Student: What is the target?

Tutor: The delta subunit of ATP synthase from Actinomycetota, or possibly one domain of it. The site combines helices with neighbouring strands and loops, offering hydrophobic side chains flanked by polar ones.

Student: Here is the target sequence: MMVSGDSTIEGYAQAVFSVAQAEEALDRVEDELFRFARAFEANADLGRRLGDEAIDLPTRLAIVRDLLGGRAHPQTISAISYIVQSGRTRQLPEIADAVVSKAASARNRDVAEVRSAVPLDEEQTRRLATALGQSSGRQIDVKVVVDPDVVGGLIVRMGDTVIDGTVARRLQEMRTALTGG

And here is the starting 64-residue minibinder: HESPEERMRRELRELVDSGRATPRAVERIMLSHEREYERTGDADNLVAILIILIKVHSGEVKLL

The predicted pose of the binder on its target:
Amino acid sequence: MMVSGDSTIEGYAQAVFSVAQAEEALDRVEDELFRFARAFEANADLGRRLGDEAIDLPTRLAIVRDLLGGRAHPQTISAISYIVQSGRTRQLPEIADAVVSKAASARNRDVAEVRSAVPLDEEQTRRLATALGQSSGRQIDVKVVVDPDVVGGLIVRMGDTVIDGTVARRLQEMRTALTGG
Amino acid sequence: HESPEERMRRELRELVDSGRATPRAVERIMLSHEREYERTGDADNLVAILIILIKVHSGEVKLL
């Protein structure tokens, strides 16, 4: 069916999700696949090398092991390798996003993406998740993306909601809401 | 001493409890955290600012 989530992408995402869940590695695979997908989007050379069929498959898969070996869960490496050997390297970010969405839905949780110029630690991430959860009445999974272009604060996107914590935007929004013009 | 989050919660509660949670007063707390972040690099201050905004957005903190 021609749906917003390409049926091929959904099929790969379902397979990755099902295997990661059965192997009791879903939390690790979800997070690591998400982070790899964002790095993949930022590095066009990586996408080209992993998708170049003139390079033999073992060599392309060795690139995955070199980048992730010793740092990622074996099931994450297997999932990325599966996508690469299936010829779906270009759809890897879309597949990863679908896996994240499936995992959050399975936990009856929503996803909030937080963009920050600097890394956030686990405690900082948990505090944001708690605040967003109390605010929304939903349980929230926070995914942090380090984005050097974010200036003067943090930005949260959760569904259609954006909360922009940069100094200029915060002051603008408060003035507009209260002065009426 | 106090962490940035502990300070934010204390100061915000004081404003709310005393009926002085005006936009200007809340803005001063957020600017204080921004200055501390610029001085120390401690991202706990950025988290504190965002938590204030989340609370205002949700209505948990009602601006006067």

How do they meet?

Tutor: Mainly through the binder's third helix, with support from the second and a salt bridge from the first. All the structures and binding effects here are computed, so however plausible, they remain unmeasured predictions. Each candidate is compared with the parent sequence, meaning the best design so far.

Student: Is proline in place of Asp44, with arginine in place of Lys55, harmful or helpful?

Tutor: Very harmful, by prediction. Both sit in the third helix. Asp44 hydrogen-bonds to the target's Gln124 and forms a salt bridge with its Arg127, while Lys55 has no steady partner. Proline can make neither bond, which may matter, but the candidate has no reliable docked structure and the two mutations cannot be separated.

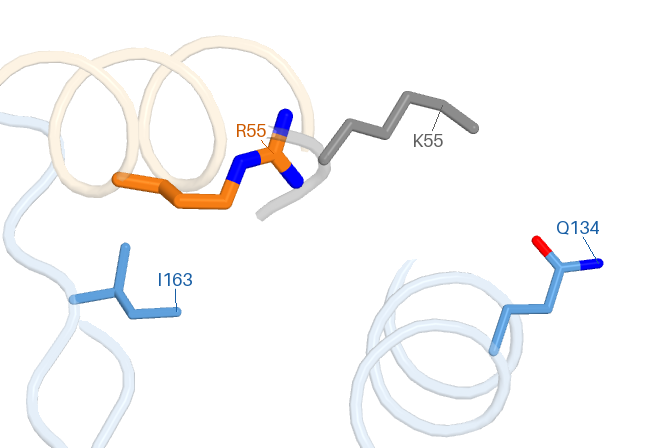
Arginine in place of Lys55, overlaid on the parent's structure near target Gln134 and Ile163, with the old side chain gray, the new one orange and target residues blue. Only one of the repeated predictions is pictured each time, with dashes for its possible hydrogen bonds; the text goes by what most predictions agree on, which may be fewer bonds.

Student: Would methionine in place of Lys55 be a step backward?

Tutor: No, a predicted step forward, and it joins the parent sequence. Methionine only grazes the target's Ser135, while elsewhere the binder's Glu34 gains a salt bridge to target Arg170. An uncharged side chain may suit this edge of the interface, though so light a contact explains little.

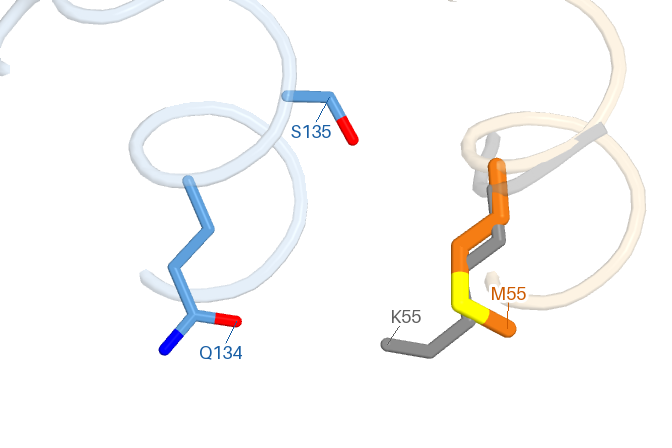
Methionine in place of Lys55, near target Gln134 and Ser135.

Student: Compare phenylalanine in place of Ile54 with the parent. Which binds more tightly?

Tutor: The parent is expected to, by far. Ile54, in the third helix, rests against Ala131 and Leu132 on a target helix. With phenylalanine, no convincing complex emerges. The ring is hydrophobic too, but its shape probably does not fit there.

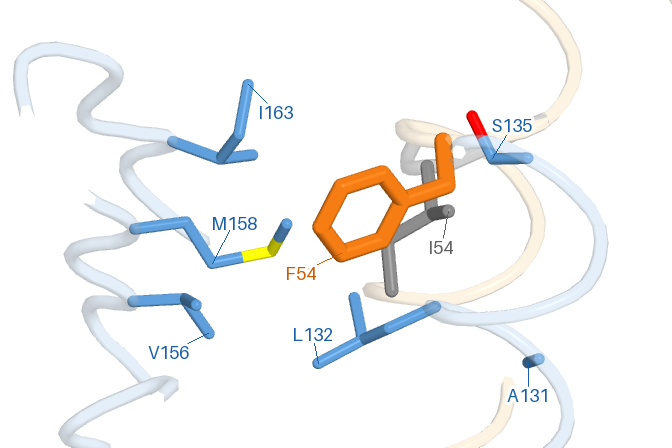
Phenylalanine in place of Ile54, with target Ala131, Leu132, Ser135, Val156, Met158 and Ile163.

Student: Is a candidate with arginine in place of Asp44 and asparagine in place of His57 going to bind worse?

Tutor: Yes, the prediction is far worse, with no dependable binding arrangement. Arginine puts a positive charge where aspartate pairs with the target's Arg127. Asparagine removes the ring that, late in the third helix, lies against target Thr161 and Ile163. Either could be responsible.

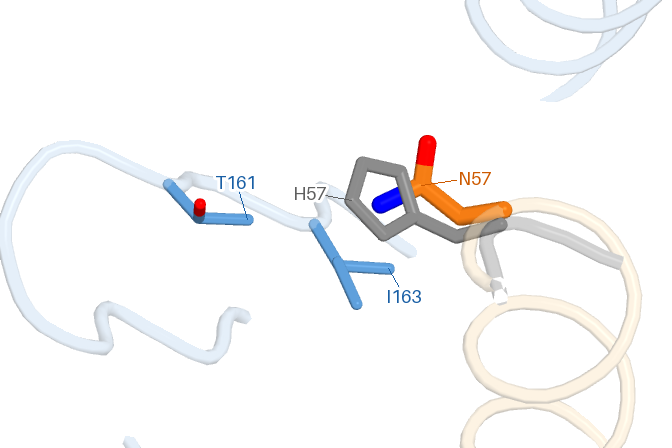
Asparagine in place of His57, overlaid on the parent's structure beside target Thr161 and Ile163.

Student: Is tyrosine in place of Glu5 neutral for binding?

Tutor: Yes, about neutral as modelled, so Glu5 stays. This first-helix position trades its salt bridge with the target's Arg127 for ring packing on the same residue. The binder's Ile51 gains contact with target Arg127 and Leu128, while its Asp44 loses the hydrogen bond to Gln124. The gains and losses seem to cancel.

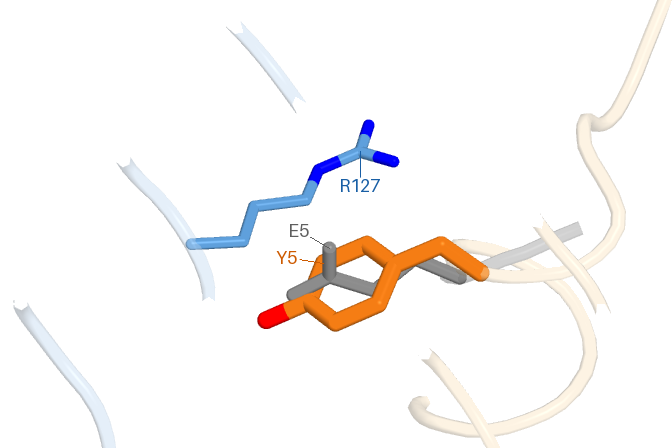
Tyrosine in place of Glu5, beside target Arg127.

Student: Is isoleucine in place of Leu53 harmful or helpful?

Tutor: The prediction says severely harmful. Leu53, in the third helix, leans on the target's Arg170, and with isoleucine the binder finds no trustworthy placement. The two are isomers, so shape may matter, but the contacts do not explain so large a loss.

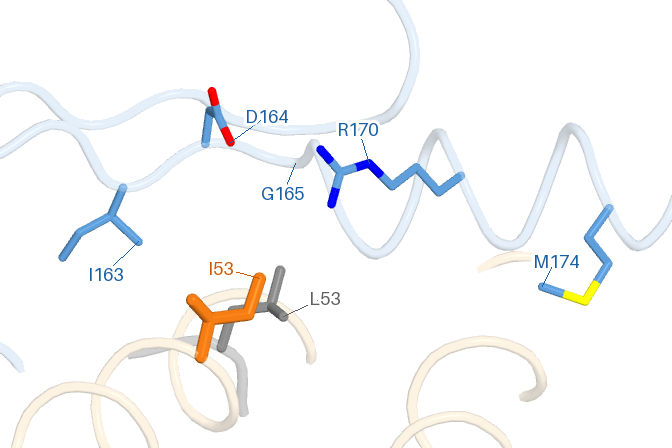
Isoleucine in place of Leu53, with target Ile163, Asp164, Gly165, Arg170 and Met174.

Student: Would alanine in place of Glu5, plus isoleucine in place of Val47, be a step backward?

Tutor: Yes, predicted binding worsens sharply, and the docking becomes uncertain. Alanine gives up the salt bridge to target Arg127 without offering tyrosine's ring in exchange. Isoleucine adds bulk where Val47, in the third helix, meets target Gln124 and Leu128. Crowding is plausible, but neither mutation can be blamed alone.

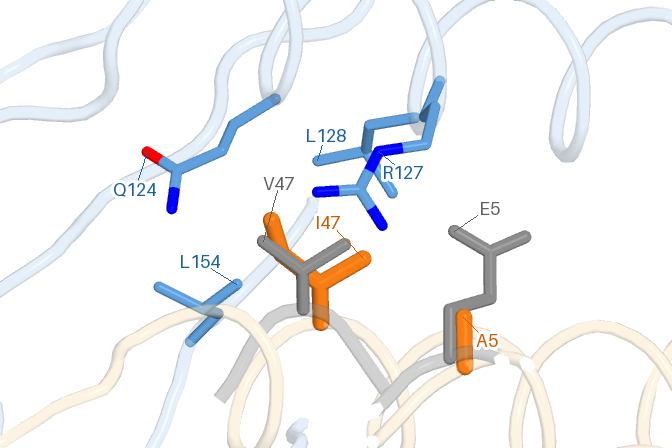
Isoleucine in place of Val47 and alanine in place of Glu5, with target Gln124, Arg127, Leu128 and Leu154.

Student: Which binds more tightly, the parent or a candidate with valine in place of Ile54?

Tutor: The parent, by a wide computed margin. Valine is one carbon smaller and may leave a gap against the target's Ala131 and Leu132, though there is no reliable complex to inspect. Since both larger and smaller side chains fare badly, this spot appears to need a close fit.

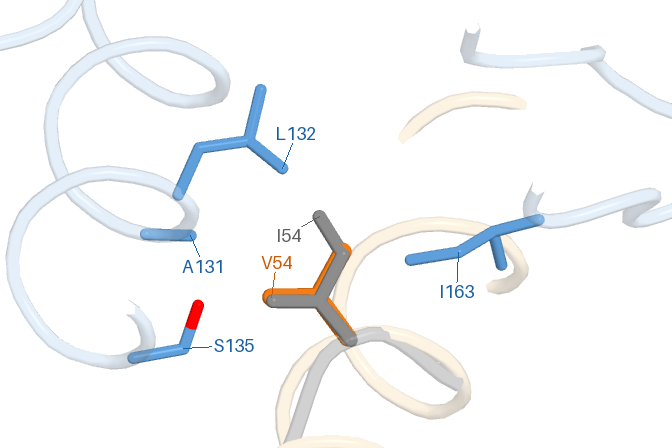
Valine in place of Ile54, with target Ala131, Leu132, Ser135 and Ile163.

Student: Is phenylalanine in place of Leu50 going to bind worse?

Tutor: Yes, it is predicted to be much worse. Leu50 reaches from the middle of the third helix to the target's Leu128, Leu154 and Val156, between helix and strand. Phenylalanine yields no credible docking, perhaps because a broad, rigid ring cannot enter that pocket.

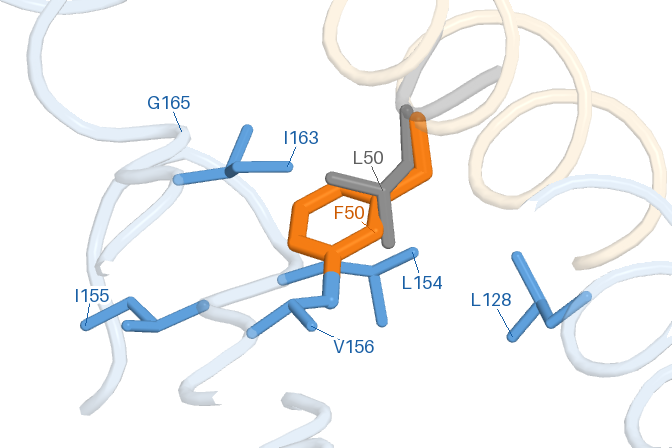
Phenylalanine in place of Leu50, with target Leu128, Leu154, Ile155, Val156, Ile163 and Gly165.

Student: Is glutamine in place of Leu50 a neutral change?

Tutor: No, it is predicted to be beneficial, and it is carried forward. Glutamine keeps the contacts with target Leu128, Leu154 and Val156 and adds a hydrogen bond to the backbone of Ile163. A polar group can suit a hydrophobic pocket when it finds a partner there. That seems to outweigh the binder's Pro23 and Met30 losing touch with target Leu178 and Met174, respectively.

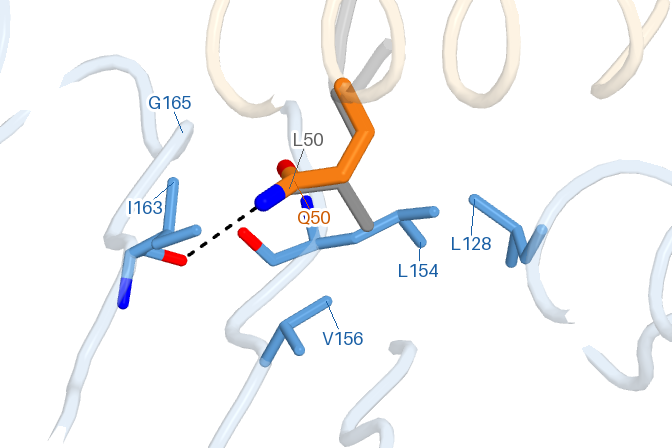
Glutamine in place of Leu50, with target Leu128, Leu154, Val156, Ile163 and Gly165.

Student: Is valine in place of Leu53 harmful or helpful?

Tutor: Neither, in the prediction, so leucine remains. In this parent, Leu53 only brushes target Ile163, Asp164 and Gly165, whereas valine settles against Ile163 and Gly165. The binder's Gln50 gains a hydrogen bond to the Gly165 backbone and its Ile54 reaches Ile163, but its His57 leaves Thr161. Valine branches near the backbone as isoleucine does, so branching alone cannot explain isoleucine's result, which also comes from a different parent.

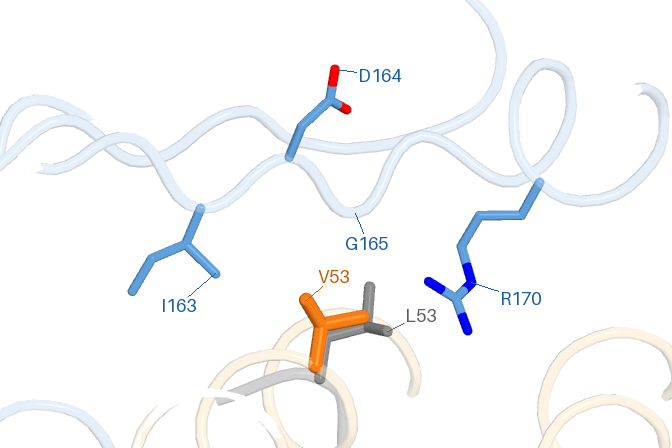
Valine in place of Leu53, with target Ile163, Asp164, Gly165 and Arg170.

Student: Would glutamate in place of Pro23 be a step backward?

Tutor: No, the predicted effect is more like standing still, and proline stays. Pro23, in the second helix, now has no lasting target contact, while glutamate forms a salt bridge with the target's Arg175. A peripheral ion pair may gain little because water already satisfies both charges.

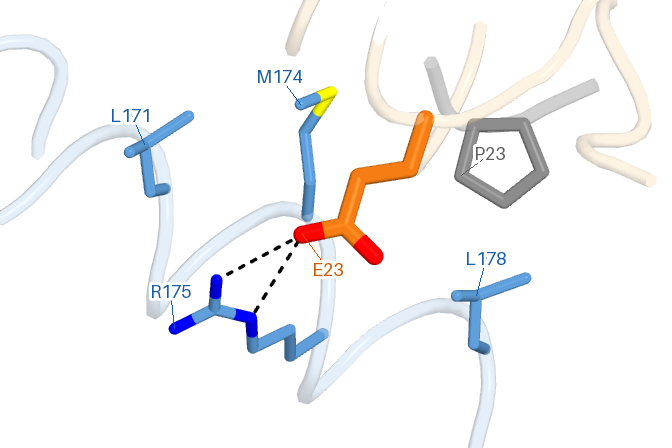
Glutamate in place of Pro23, with target Leu171, Met174, Arg175 and Leu178.

Student: Compare valine in place of Glu27, plus tyrosine in place of Glu34, with the parent. Which binds more tightly?

Tutor: The candidate is predicted to, and both mutations enter the parent sequence. Both lie in the second helix. Glu27 hardly reaches the target's Met174, whereas valine makes hydrophobic contact with Leu171. Tyrosine gives up the salt bridge to target Arg170 and spreads across Gly152, Ala168, Arg169 and Gln172. The binder's Leu31 also meets Gln172, and its Arg35 hydrogen-bonds to it, although Arg35 comes near the target's like-charged Arg175. Broader packing probably helps, but this pair cannot show which mutation supplies the gain.

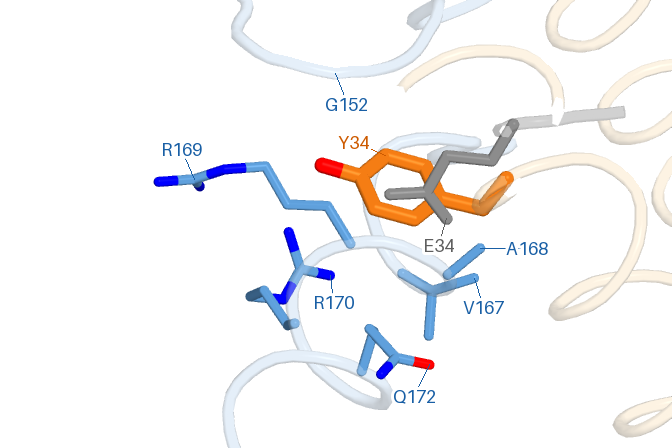
Tyrosine in place of Glu34, with target Gly152, Val167, Ala168, Arg169, Arg170 and Gln172.

Student: Is alanine in place of Gln50 going to bind worse?

Tutor: Yes, far worse as computed. Glutamine here contacts target Leu128, Leu154 and Val156 and hydrogen-bonds to the backbones of Ile163 and Gly165. Alanine keeps only Leu154. The binder's Leu53 picks up Gly165, but its Tyr34 loses Ala168, Arg169 and Gln172. Emptying the pocket thus seems to disturb the second helix too.

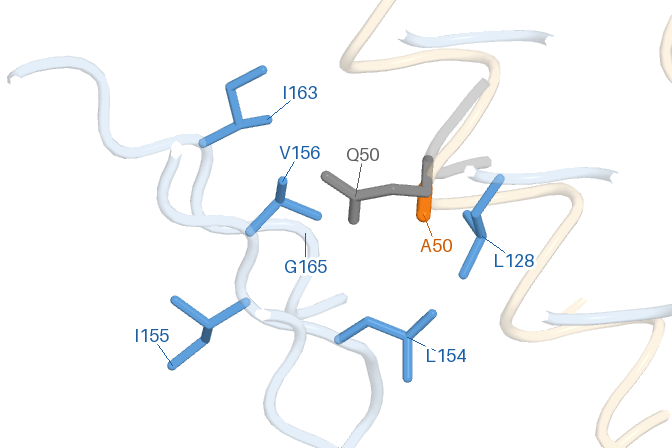
Alanine in place of Gln50, with target Leu128, Leu154, Ile155, Val156, Ile163 and Gly165.

Student: Is glutamate in place of Tyr34 neutral?

Tutor: No, it is predicted to be detrimental. Of the ring's target partners, glutamate retains only Arg169. The binder's Arg35 loses its hydrogen bond to Gln172, and its Leu46 and Ile49 lose Gly152 and Ala168, respectively. Because Val27 is still present, this shows that tyrosine itself contributes, probably through its broad surface.

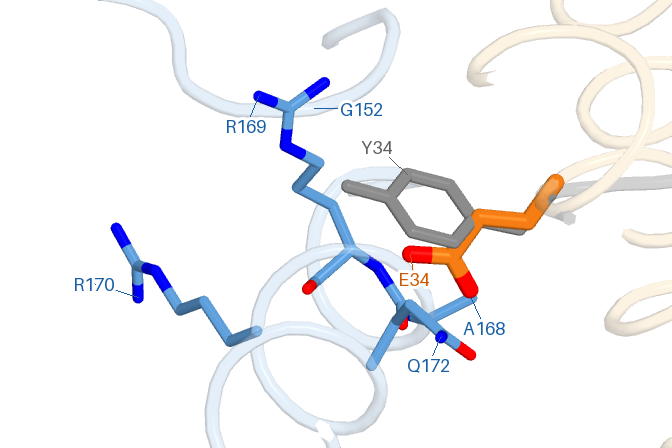
Glutamate in place of Tyr34, with target Gly152, Ala168, Arg169, Arg170 and Gln172.

Student: Is isoleucine in place of Leu31 harmful or helpful?

Tutor: Neither; it is modelled as roughly neutral, and Leu31 stays. Both side chains reach from the second helix to target Leu171 and Gln172, so either shape seems to serve. The binder's Leu53 gains contact with target Ile163, without evident benefit.

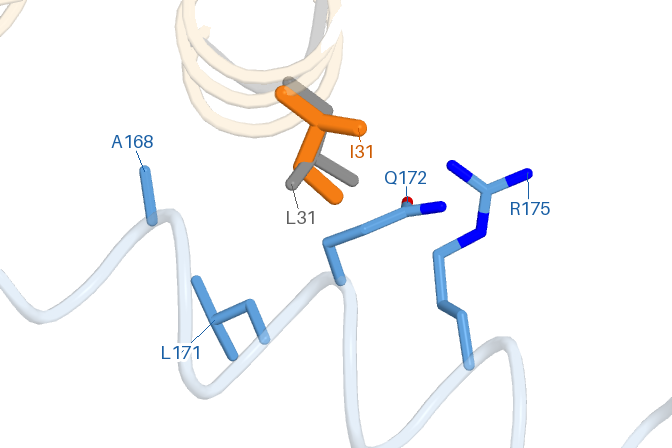
Isoleucine in place of Leu31, with target Ala168, Leu171, Gln172 and Arg175.

Student: Which design comes out best overall?

Tutor: The one carrying Val27, Tyr34, Gln50 and Met55. It is predicted to bind far better than the start, with a confidently modelled interface. Its sequence is: HESPEERMRRELRELVDSGRATPRAVVRIMLSHYREYERTGDADNLVAIQIILIMVHSGEVKLL

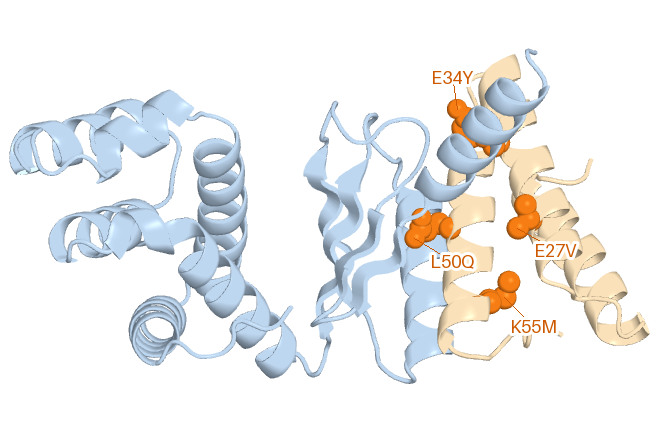
The whole final complex, with the target pale blue, the binder pale orange and the side chains that differ from the start as orange spheres.

Student: So what does this target want from a binder?

Tutor: The predictions favor a closely fitted third helix. Binder position 50 does best with glutamine, which fills the pocket at target Leu128, Leu154 and Val156 while hydrogen-bonding to backbone. Position 54 prefers isoleucine against target Ala131 and Leu132. On the second helix, tyrosine at 34 covers the target around Ala168 and Gln172, with aliphatic residues at 27 and 31 beside Leu171, though Val27's own contribution is untested. Methionine is favored over lysine at 55.

The predictions also favor keeping the binder's Asp44 near target Arg127, along with its Val47 and His57, although these change only in paired mutations. They argue against phenylalanine or alanine at 50, phenylalanine or valine at 54, and isoleucine at 53. In these models, good packing and backbone hydrogen bonds count for more than an extra salt bridge at the rim.